Substitutions in an antibody Fv against a UPF0033 domain-containing protein

The target was a UPF0033 domain-containing protein from Pseudoalteromonas: MSLFKTKNEEPKVIDLRGYQCPQLFVQFKWQLKSMCVGRIRFIYSDAQDISDVKRYLCGHSYHHACLNEGTFNYIEVHVTDV

The starting antibody Fv, numbered sequentially along each chain, was: VH: QVQLQESGPGLVKPSETLSLTCTVSGFSVSSGFWHWVRQAPGKGLEWLGVIHGSGPPFYNTPFTSRLTISVDTSKNQFSLKLSSVTAADTAVYYCARLTDEHEFHWGQGTLVTVSS VL: EIVLTQSPDFQSVTPKEKVTITCRASQSIGKSLHWYQQKPDQSPKLLIKHASTLLSGIPSRFSGSGSGTDFTLTINSLEAEDAATYYCQQILGLPLTFGQGTKLEIK

The two are predicted to dock like this:
Amino acid sequence: MSLFKTKNEEPKVIDLRGYQCPQLFVQFKWQLKSMCVGRIRFIYSDAQDISDVKRYLCGHSYHHACLNEGTFNYIEVHVTDV
Amino acid sequence: QVQLQESGPGLVKPSETLSLTCTVSGFSVSSGFWHWVRQAPGKGLEWLGVIHGSGPPFYNTPFTSRLTISVDTSKNQFSLKLSSVTAADTAVYYCARLTDEHEFHWGQGTLVTVSS
Amino acid sequence: EIVLTQSPDFQSVTPKEKVTITCRASQSIGKSLHWYQQKPDQSPKLLIKHASTLLSGIPSRFSGSGSGTDFTLTINSLEAEDAATYYCQQILGLPLTFGQGTKLEIK
Repeated sequence: MSLFKTKNEEPKVIDLRGYQCPQLFVQFKWQLKSMCVGRIRFIYSDAQDISDVKRYLCGHSYHHACLNEGTFNYIEVHVTDV
Repeated sequence: QVQLQESGPGLVKPSETLSLTCTVSGFSVSSGFWHWVRQAPGKGLEWLGVIHGSGPPFYNTPFTSRLTISVDTSKNQFSLKLSSVTAADTAVYYCARLTDEHEFHWGQGTLVTVSS
Repeated sequence: EIVLTQSPDFQSVTPKEKVTITCRASQSIGKSLHWYQQKPDQSPKLLIKHASTLLSGIPSRFSGSGSGTDFTLTINSLEAEDAATYYCQQILGLPLTFGQGTKLEIK
């Protein structure tokens, strides 16, 4: 384990589709605050209100992108060492 | 450095509300994830819920209708209220926080007995 | 919800023996698993964080391994003071969950 380089690791994938506000937002904050450094992909559906998630990411200057891969919607967040 | 101390009545009557407070020293309650965990006598650990600062809490599913977790920033405390208690709610109650080093730090725990 | 299943529930062990306790998660949790020791009338004490990182002050006879769904706590050369109940905890996602516990007794 410790002998291998892990550069460009796949992102941690968190499926938010099982949650509604406000628990959706608390789950999201938990993931951000418990991550040291890396990438997190948050999967969501068109039926979910993720405006609080987007507002939080912008308001705290997180590097992020909203992406579609086939039928999946997700937000990828880059957590840096800060 | 950071200390957590539970306080509240040790005896609660059935159907009443169990109310506990966790006093936080050495760290601002506004900045952390604050958890409640309980353990019935002779049983395992059961996670109840969490709150981050003064934001909304996340409750474990069995407790969503009875549990309230809140923060008092002026006293640097967070609290648990569990309504409509029964003997099944008899347990040691712990407050806890997640540190920046991703370690769960626990209070001493306080036994709450639900009995007539 | 992520269910953690520990094995065994109970083990009676001779001092100096090697002890192995397992924790299986109902879905992959990466290395987001902690191990605790709890003695009677005490708070749980964190032994190992993130599956394999031993906390400062914990004897080196304790070790953890695993990733994904299968995790192991190992005590090499058991001491009498290690008689306790051991719990795994996942911290990947809310709600946080614990295994049901493994009680170790000394013969």

Every structure and change in binding described here was predicted by a computational model, and none was observed in an experiment.

The first mutant combined heavy-chain Ser54 to Ala with heavy-chain His102 to Gly. Should both be adopted, the prediction ran, the target would be held about as tightly as by the starting design, our baseline. Position 54 made no lasting contact either way. His102 had lain against target Ser34 and Cys36 and hydrogen-bonded to the Ser34 backbone. Glycine gave all that up, so those contacts seemed dispensable. Neither substitution was kept.

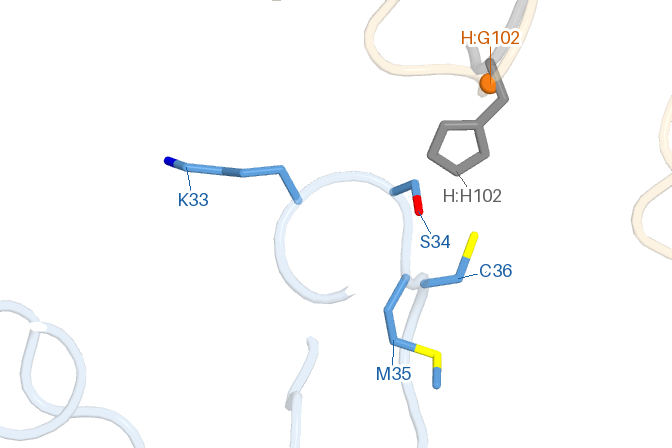
Heavy-chain His102 to Gly, with the old side chain in gray, the new residue in orange, and target Lys33, Ser34, Met35 and Cys36 in blue. These views use one predicted model apiece and draw its polar contacts as dashes; the description keeps to bonds found in a majority of the models.

Next came light-chain Leu94 to Tyr. Of the two, baseline and mutant, the better predicted binder was by far the baseline. This CDR-L3 leucine had nestled against Val26, Gln27 and Trp30 on a target helix, while its backbone hydrogen-bonded to target Tyr19 and Gln27. With tyrosine, the complex could not be modelled reliably, perhaps because the long, rigid ring did not fit.

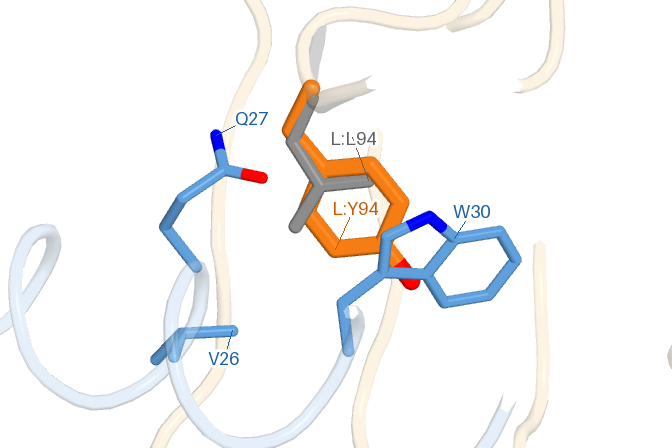
Light-chain Leu94 to Tyr, laid onto the baseline's pose, with target Val26, Gln27 and Trp30.

Light-chain Leu94 to His was then computed against the baseline, and the outcome was strongly negative for binding. No trustworthy arrangement replaced the leucine's contacts with the helix. Histidine is smaller than tyrosine, so size alone was an unlikely explanation; a flat, polar ring may simply have been a poor substitute for a branched hydrocarbon.

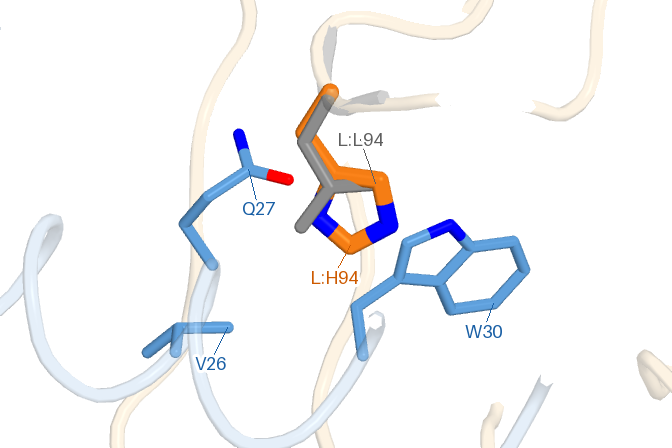
Light-chain Leu94 to His, laid onto the baseline's pose, with target Val26, Gln27 and Trp30.

Introducing light-chain Gly30 to Leu together with light-chain Leu92 to Tyr raised the predicted affinity. In CDR-L1, Gly30 had made no consistent contact, whereas leucine leaned on target Lys12. In CDR-L3, Tyr92 retained the old backbone hydrogen bond to target Gln31 and added one to Lys12. It also rested against target Lys12 and Ile14 and hydrogen-bonded to the backbone of Val13. Elsewhere, heavy-chain Pro56 gained contact with target Val26, and light-chain Ile91 lost its backbone hydrogen bond to target Trp30.

The larger side chains probably helped by extending the interface onto a target strand, though neither could be credited alone. The pair was carried forward as the new baseline.

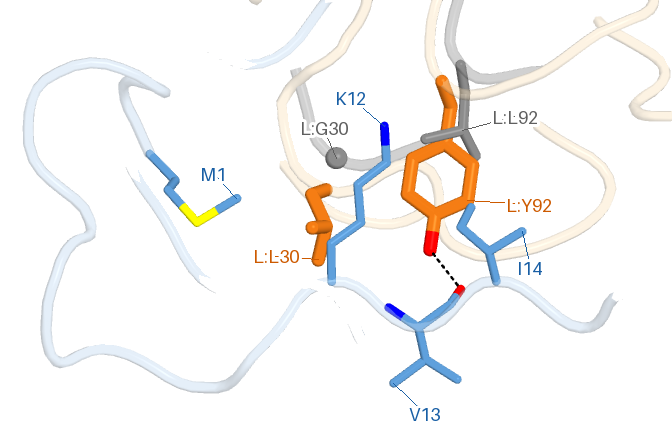
Light-chain Leu92 to Tyr and Gly30 to Leu, with target Met1, Lys12, Val13 and Ile14.

Next to this baseline, the light-chain Leu94 to Val mutant was predicted to bind far worse. Its placement was too uncertain to read contacts from. Valine is hydrophobic too, but it is shorter and branches nearer the backbone, so leucine's fit against target Val26, Gln27 and Trp30 apparently depended on reach and shape as well.

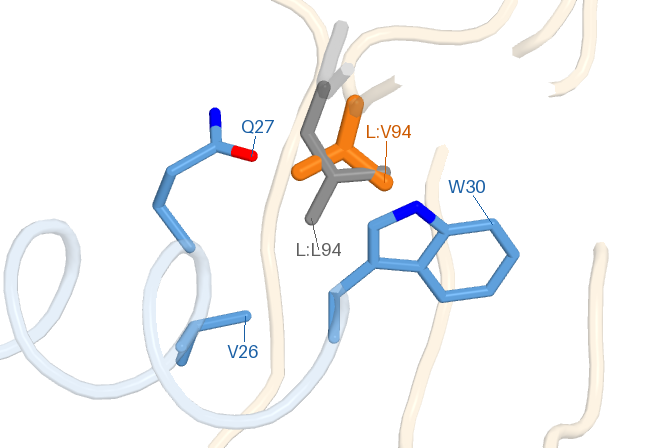
Light-chain Leu94 to Val, with target Val26, Gln27 and Trp30.

The following mutant carried heavy-chain Phe33 to Val. Were it adopted, the target would be expected to be held much more weakly. This CDR-H1 phenylalanine had sat against target Lys29, Trp30 and Lys33, where an indole and the hydrocarbon stems of lysines offer good company for an aromatic ring. Valine yielded no dependable complex, and presumably could not cover that surface.

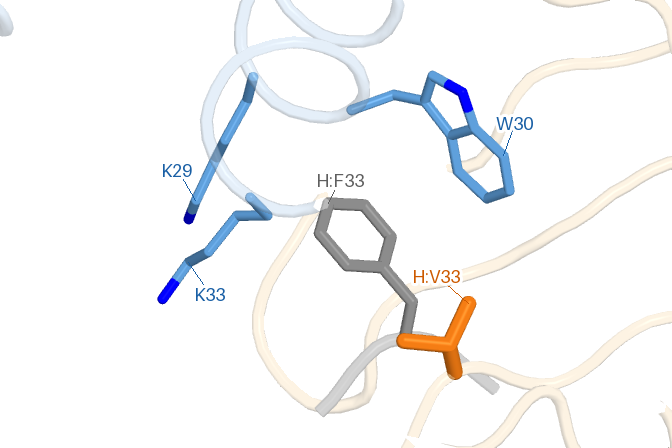
Heavy-chain Phe33 to Val, with target Lys29, Trp30 and Lys33.

Between the baseline and the light-chain Leu94 to Asn mutant, the better modelled binder was the baseline, by a wide margin. Again the binding geometry was left unresolved. Asparagine branches much as leucine does but is polar, which suggested that the patch around target Val26 and Trp30 needed a nonpolar partner as well as a matching shape.

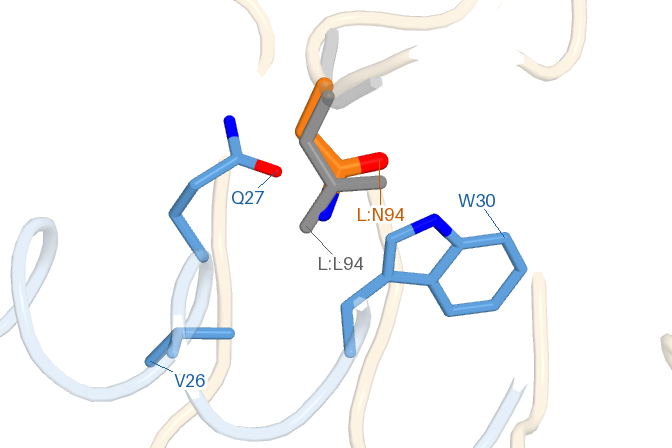
Light-chain Leu94 to Asn, laid onto the baseline's pose, with target Val26, Gln27 and Trp30.

For heavy-chain Phe58 to Ser, the computed comparison with the baseline was sharply negative for binding. From CDR-H2, the phenylalanine had covered target Tyr19, Gln23 and Val26. The serine mutant could not be placed with any certainty, and a likely reason was that a small hydroxyl side chain could not replace that broad nonpolar face.

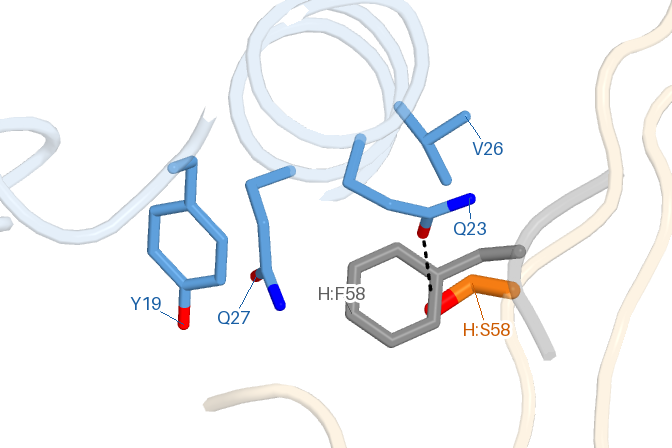
Heavy-chain Phe58 to Ser, with target Tyr19, Gln23, Val26 and Gln27.

Putting heavy-chain Phe33 to Glu into the binder lowered its predicted affinity. Glutamate hydrogen-bonded to target Trp30, but it lost the ring's packing and formed no salt bridge with target Lys29 or Lys33. Heavy-chain His35 and Leu98 also came away from Trp30, and heavy-chain His52 stopped packing against Lys29. Taken with the valine result, this suggested that the site valued a broad ring over a complementary charge. Phenylalanine stayed.

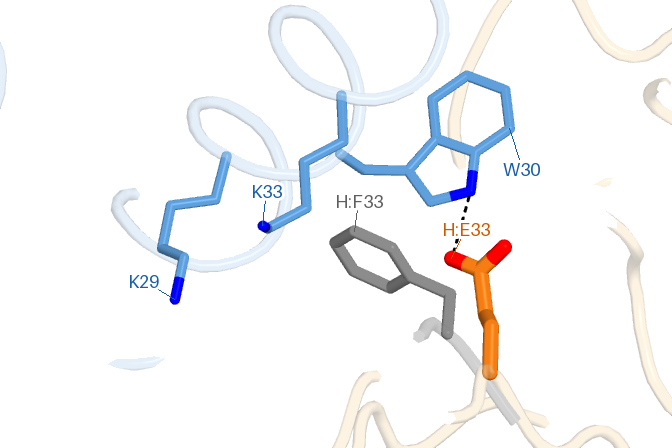
Heavy-chain Phe33 to Glu, with target Lys29, Trp30 and Lys33.

Beside the baseline, the heavy-chain Ser54 to Met mutant was modelled to bind about equally well. In this baseline, the CDR-H2 serine hydrogen-bonded to target Lys29. Methionine found no stable partner, while light-chain Ile91 regained its backbone bond to target Trp30. The changes may have cancelled, or both may have mattered little. The substitution was not kept.

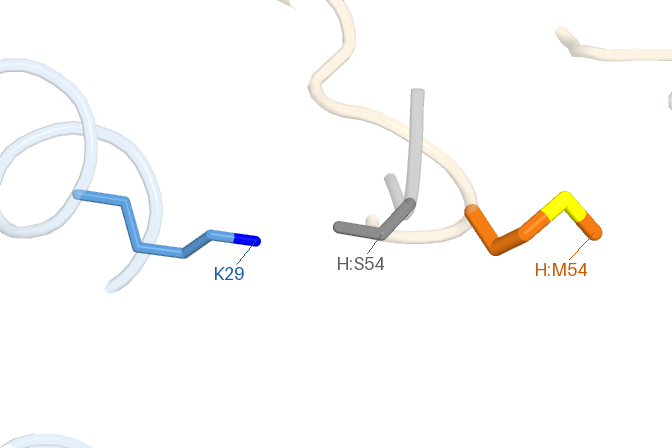
Heavy-chain Ser54 to Met, with target Lys29.

Had heavy-chain Tyr59 to Met been adopted, the target would have been held about equally tightly, according to the prediction. Both side chains only grazed target Gln23. Although it adjoined Phe58 in CDR-H2, this position seemed to lie at the margin of the interface, and the baseline stood.

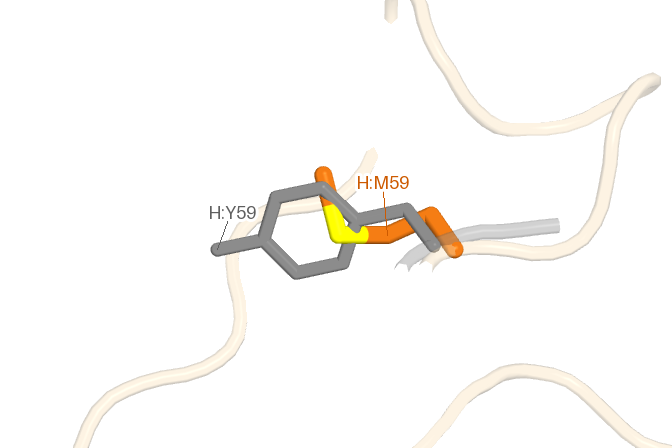
Heavy-chain Tyr59 to Met, with no target residue close enough to be drawn.

Then came heavy-chain Ser54 to Gln. Of mutant and baseline, neither was clearly the better predicted binder. Glutamine dropped the hydrogen bond to target Lys29 and gained nothing in exchange, which implied that the bond was worth little, as is common where water can take over. Serine remained.

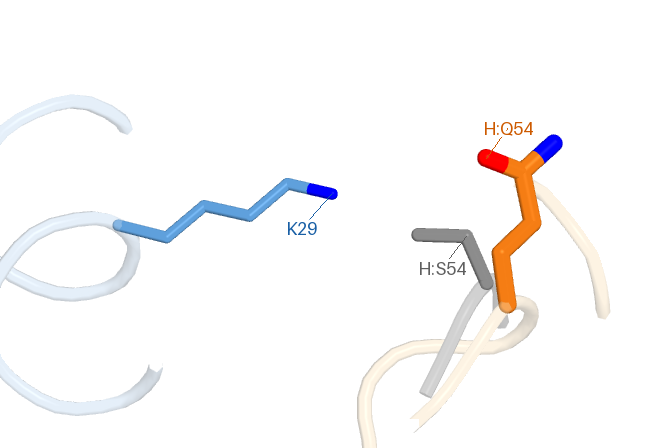
Heavy-chain Ser54 to Gln, with target Lys29.

Computed against the baseline, heavy-chain His102 to Asn came out essentially flat for binding. The CDR-H3 histidine's packing against target Ser34 and Cys36 gave way to a hydrogen bond with the Ser34 backbone. Like the earlier glycine mutant, this pointed to a tolerant position, and the baseline was unchanged.

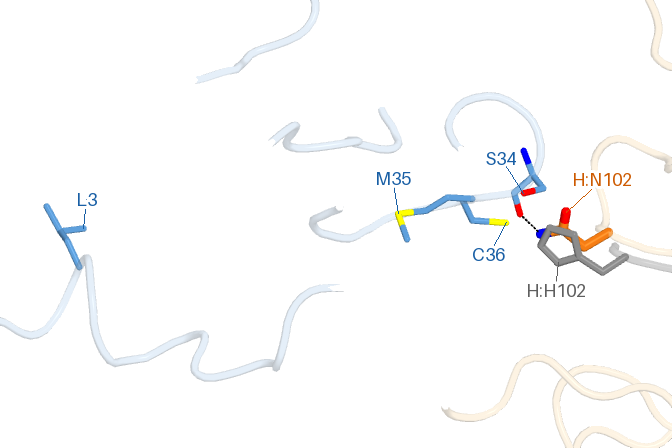
Heavy-chain His102 to Asn, with target Leu3, Ser34, Met35 and Cys36.

Introducing light-chain Gly93 to Ile greatly raised the predicted affinity. This CDR-L3 glycine had merely brushed target Gln27, Trp30 and Gln31, whereas isoleucine settled against Gln27. The heavy chain also engaged target Lys33 more fully: Leu98 packed against it, Asp100 formed a salt bridge with it, and His102 hydrogen-bonded to its backbone. Heavy-chain Pro56 lost contact with target Val26. Isoleucine may have filled a gap and stiffened the loop, seating both chains better. This mutant became the baseline.

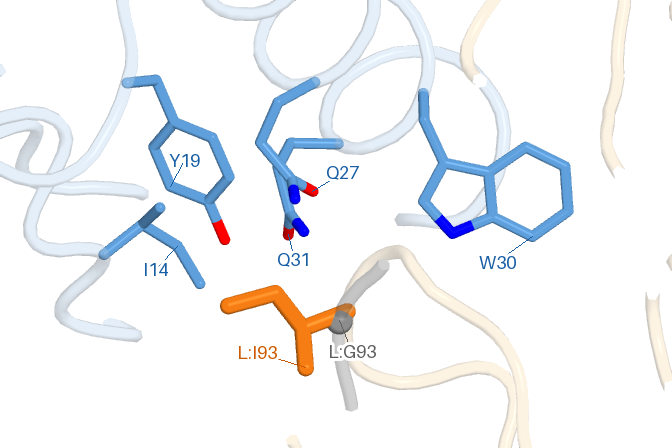
Light-chain Gly93 to Ile, with target Ile14, Tyr19, Gln27, Trp30 and Gln31.

Next to that baseline, the heavy-chain Leu98 to Phe mutant was predicted to bind better. The CDR-H3 leucine had touched target Trp30 and Lys33, and phenylalanine kept both while also reaching Ser34. The larger ring plausibly covered the helix more completely, outweighing the loss of the backbone hydrogen bond from light-chain Leu94 to target Tyr19. The substitution was kept.

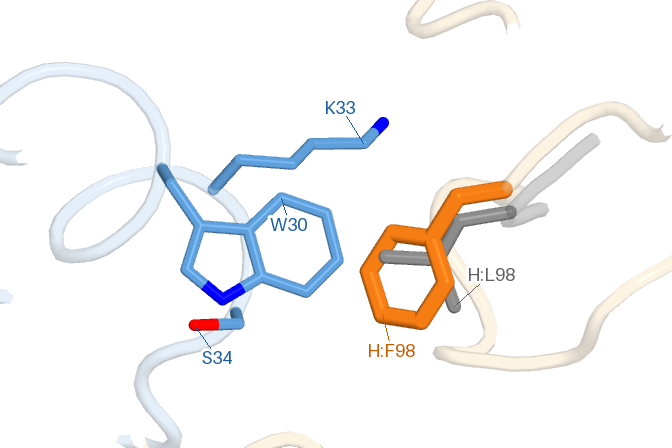
Heavy-chain Leu98 to Phe, with target Trp30, Lys33 and Ser34.

The best design overall thus carried light-chain Gly30 to Leu, Leu92 to Tyr and Gly93 to Ile, plus heavy-chain Leu98 to Phe. It was predicted to bind far better than the start, with a confidently modelled interface. Its sequence was: VH: QVQLQESGPGLVKPSETLSLTCTVSGFSVSSGFWHWVRQAPGKGLEWLGVIHGSGPPFYNTPFTSRLTISVDTSKNQFSLKLSSVTAADTAVYYCARFTDEHEFHWGQGTLVTVSS VL: EIVLTQSPDFQSVTPKEKVTITCRASQSILKSLHWYQQKPDQSPKLLIKHASTLLSGIPSRFSGSGSGTDFTLTINSLEAEDAATYYCQQIYILPLTFGQGTKLEIK

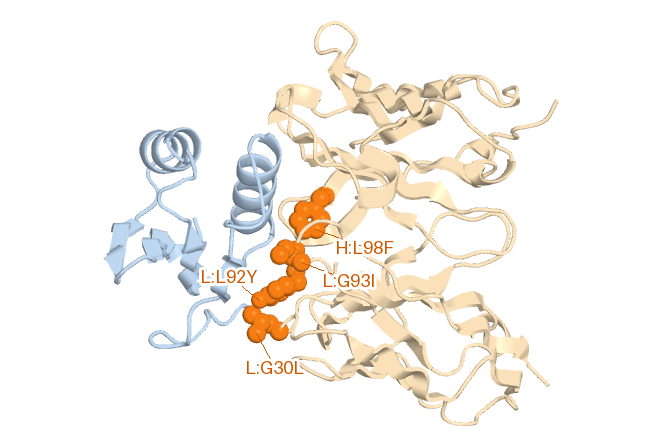
The whole final complex, with the target in pale blue, the binder in pale orange, and the side chains that differ from the start as orange spheres.

So what did this target want from a binder? The predictions favored close-fitting nonpolar side chains along its helix from Val26 to Ser34, centered on Trp30. That meant phenylalanine at heavy-chain positions 33, 58 and 98, isoleucine at light-chain 93, and leucine at light-chain 94. They also favored light-chain Leu30 and Tyr92, as a pair, against the target strand around Lys12. Polar contacts accompanied this packing, including CDR-L3 backbone hydrogen bonds, heavy-chain His52 with target Lys29, and heavy-chain Asp100 with target Lys33.

Heavy-chain positions 54, 59 and 102 tolerated the substitutions tried, without predicted gain. What the predictions argued against was trading the rings at heavy-chain 33 and 58 for smaller or polar side chains, and replacing light-chain Leu94 with an aromatic, a polar or even a slightly shorter hydrophobic residue.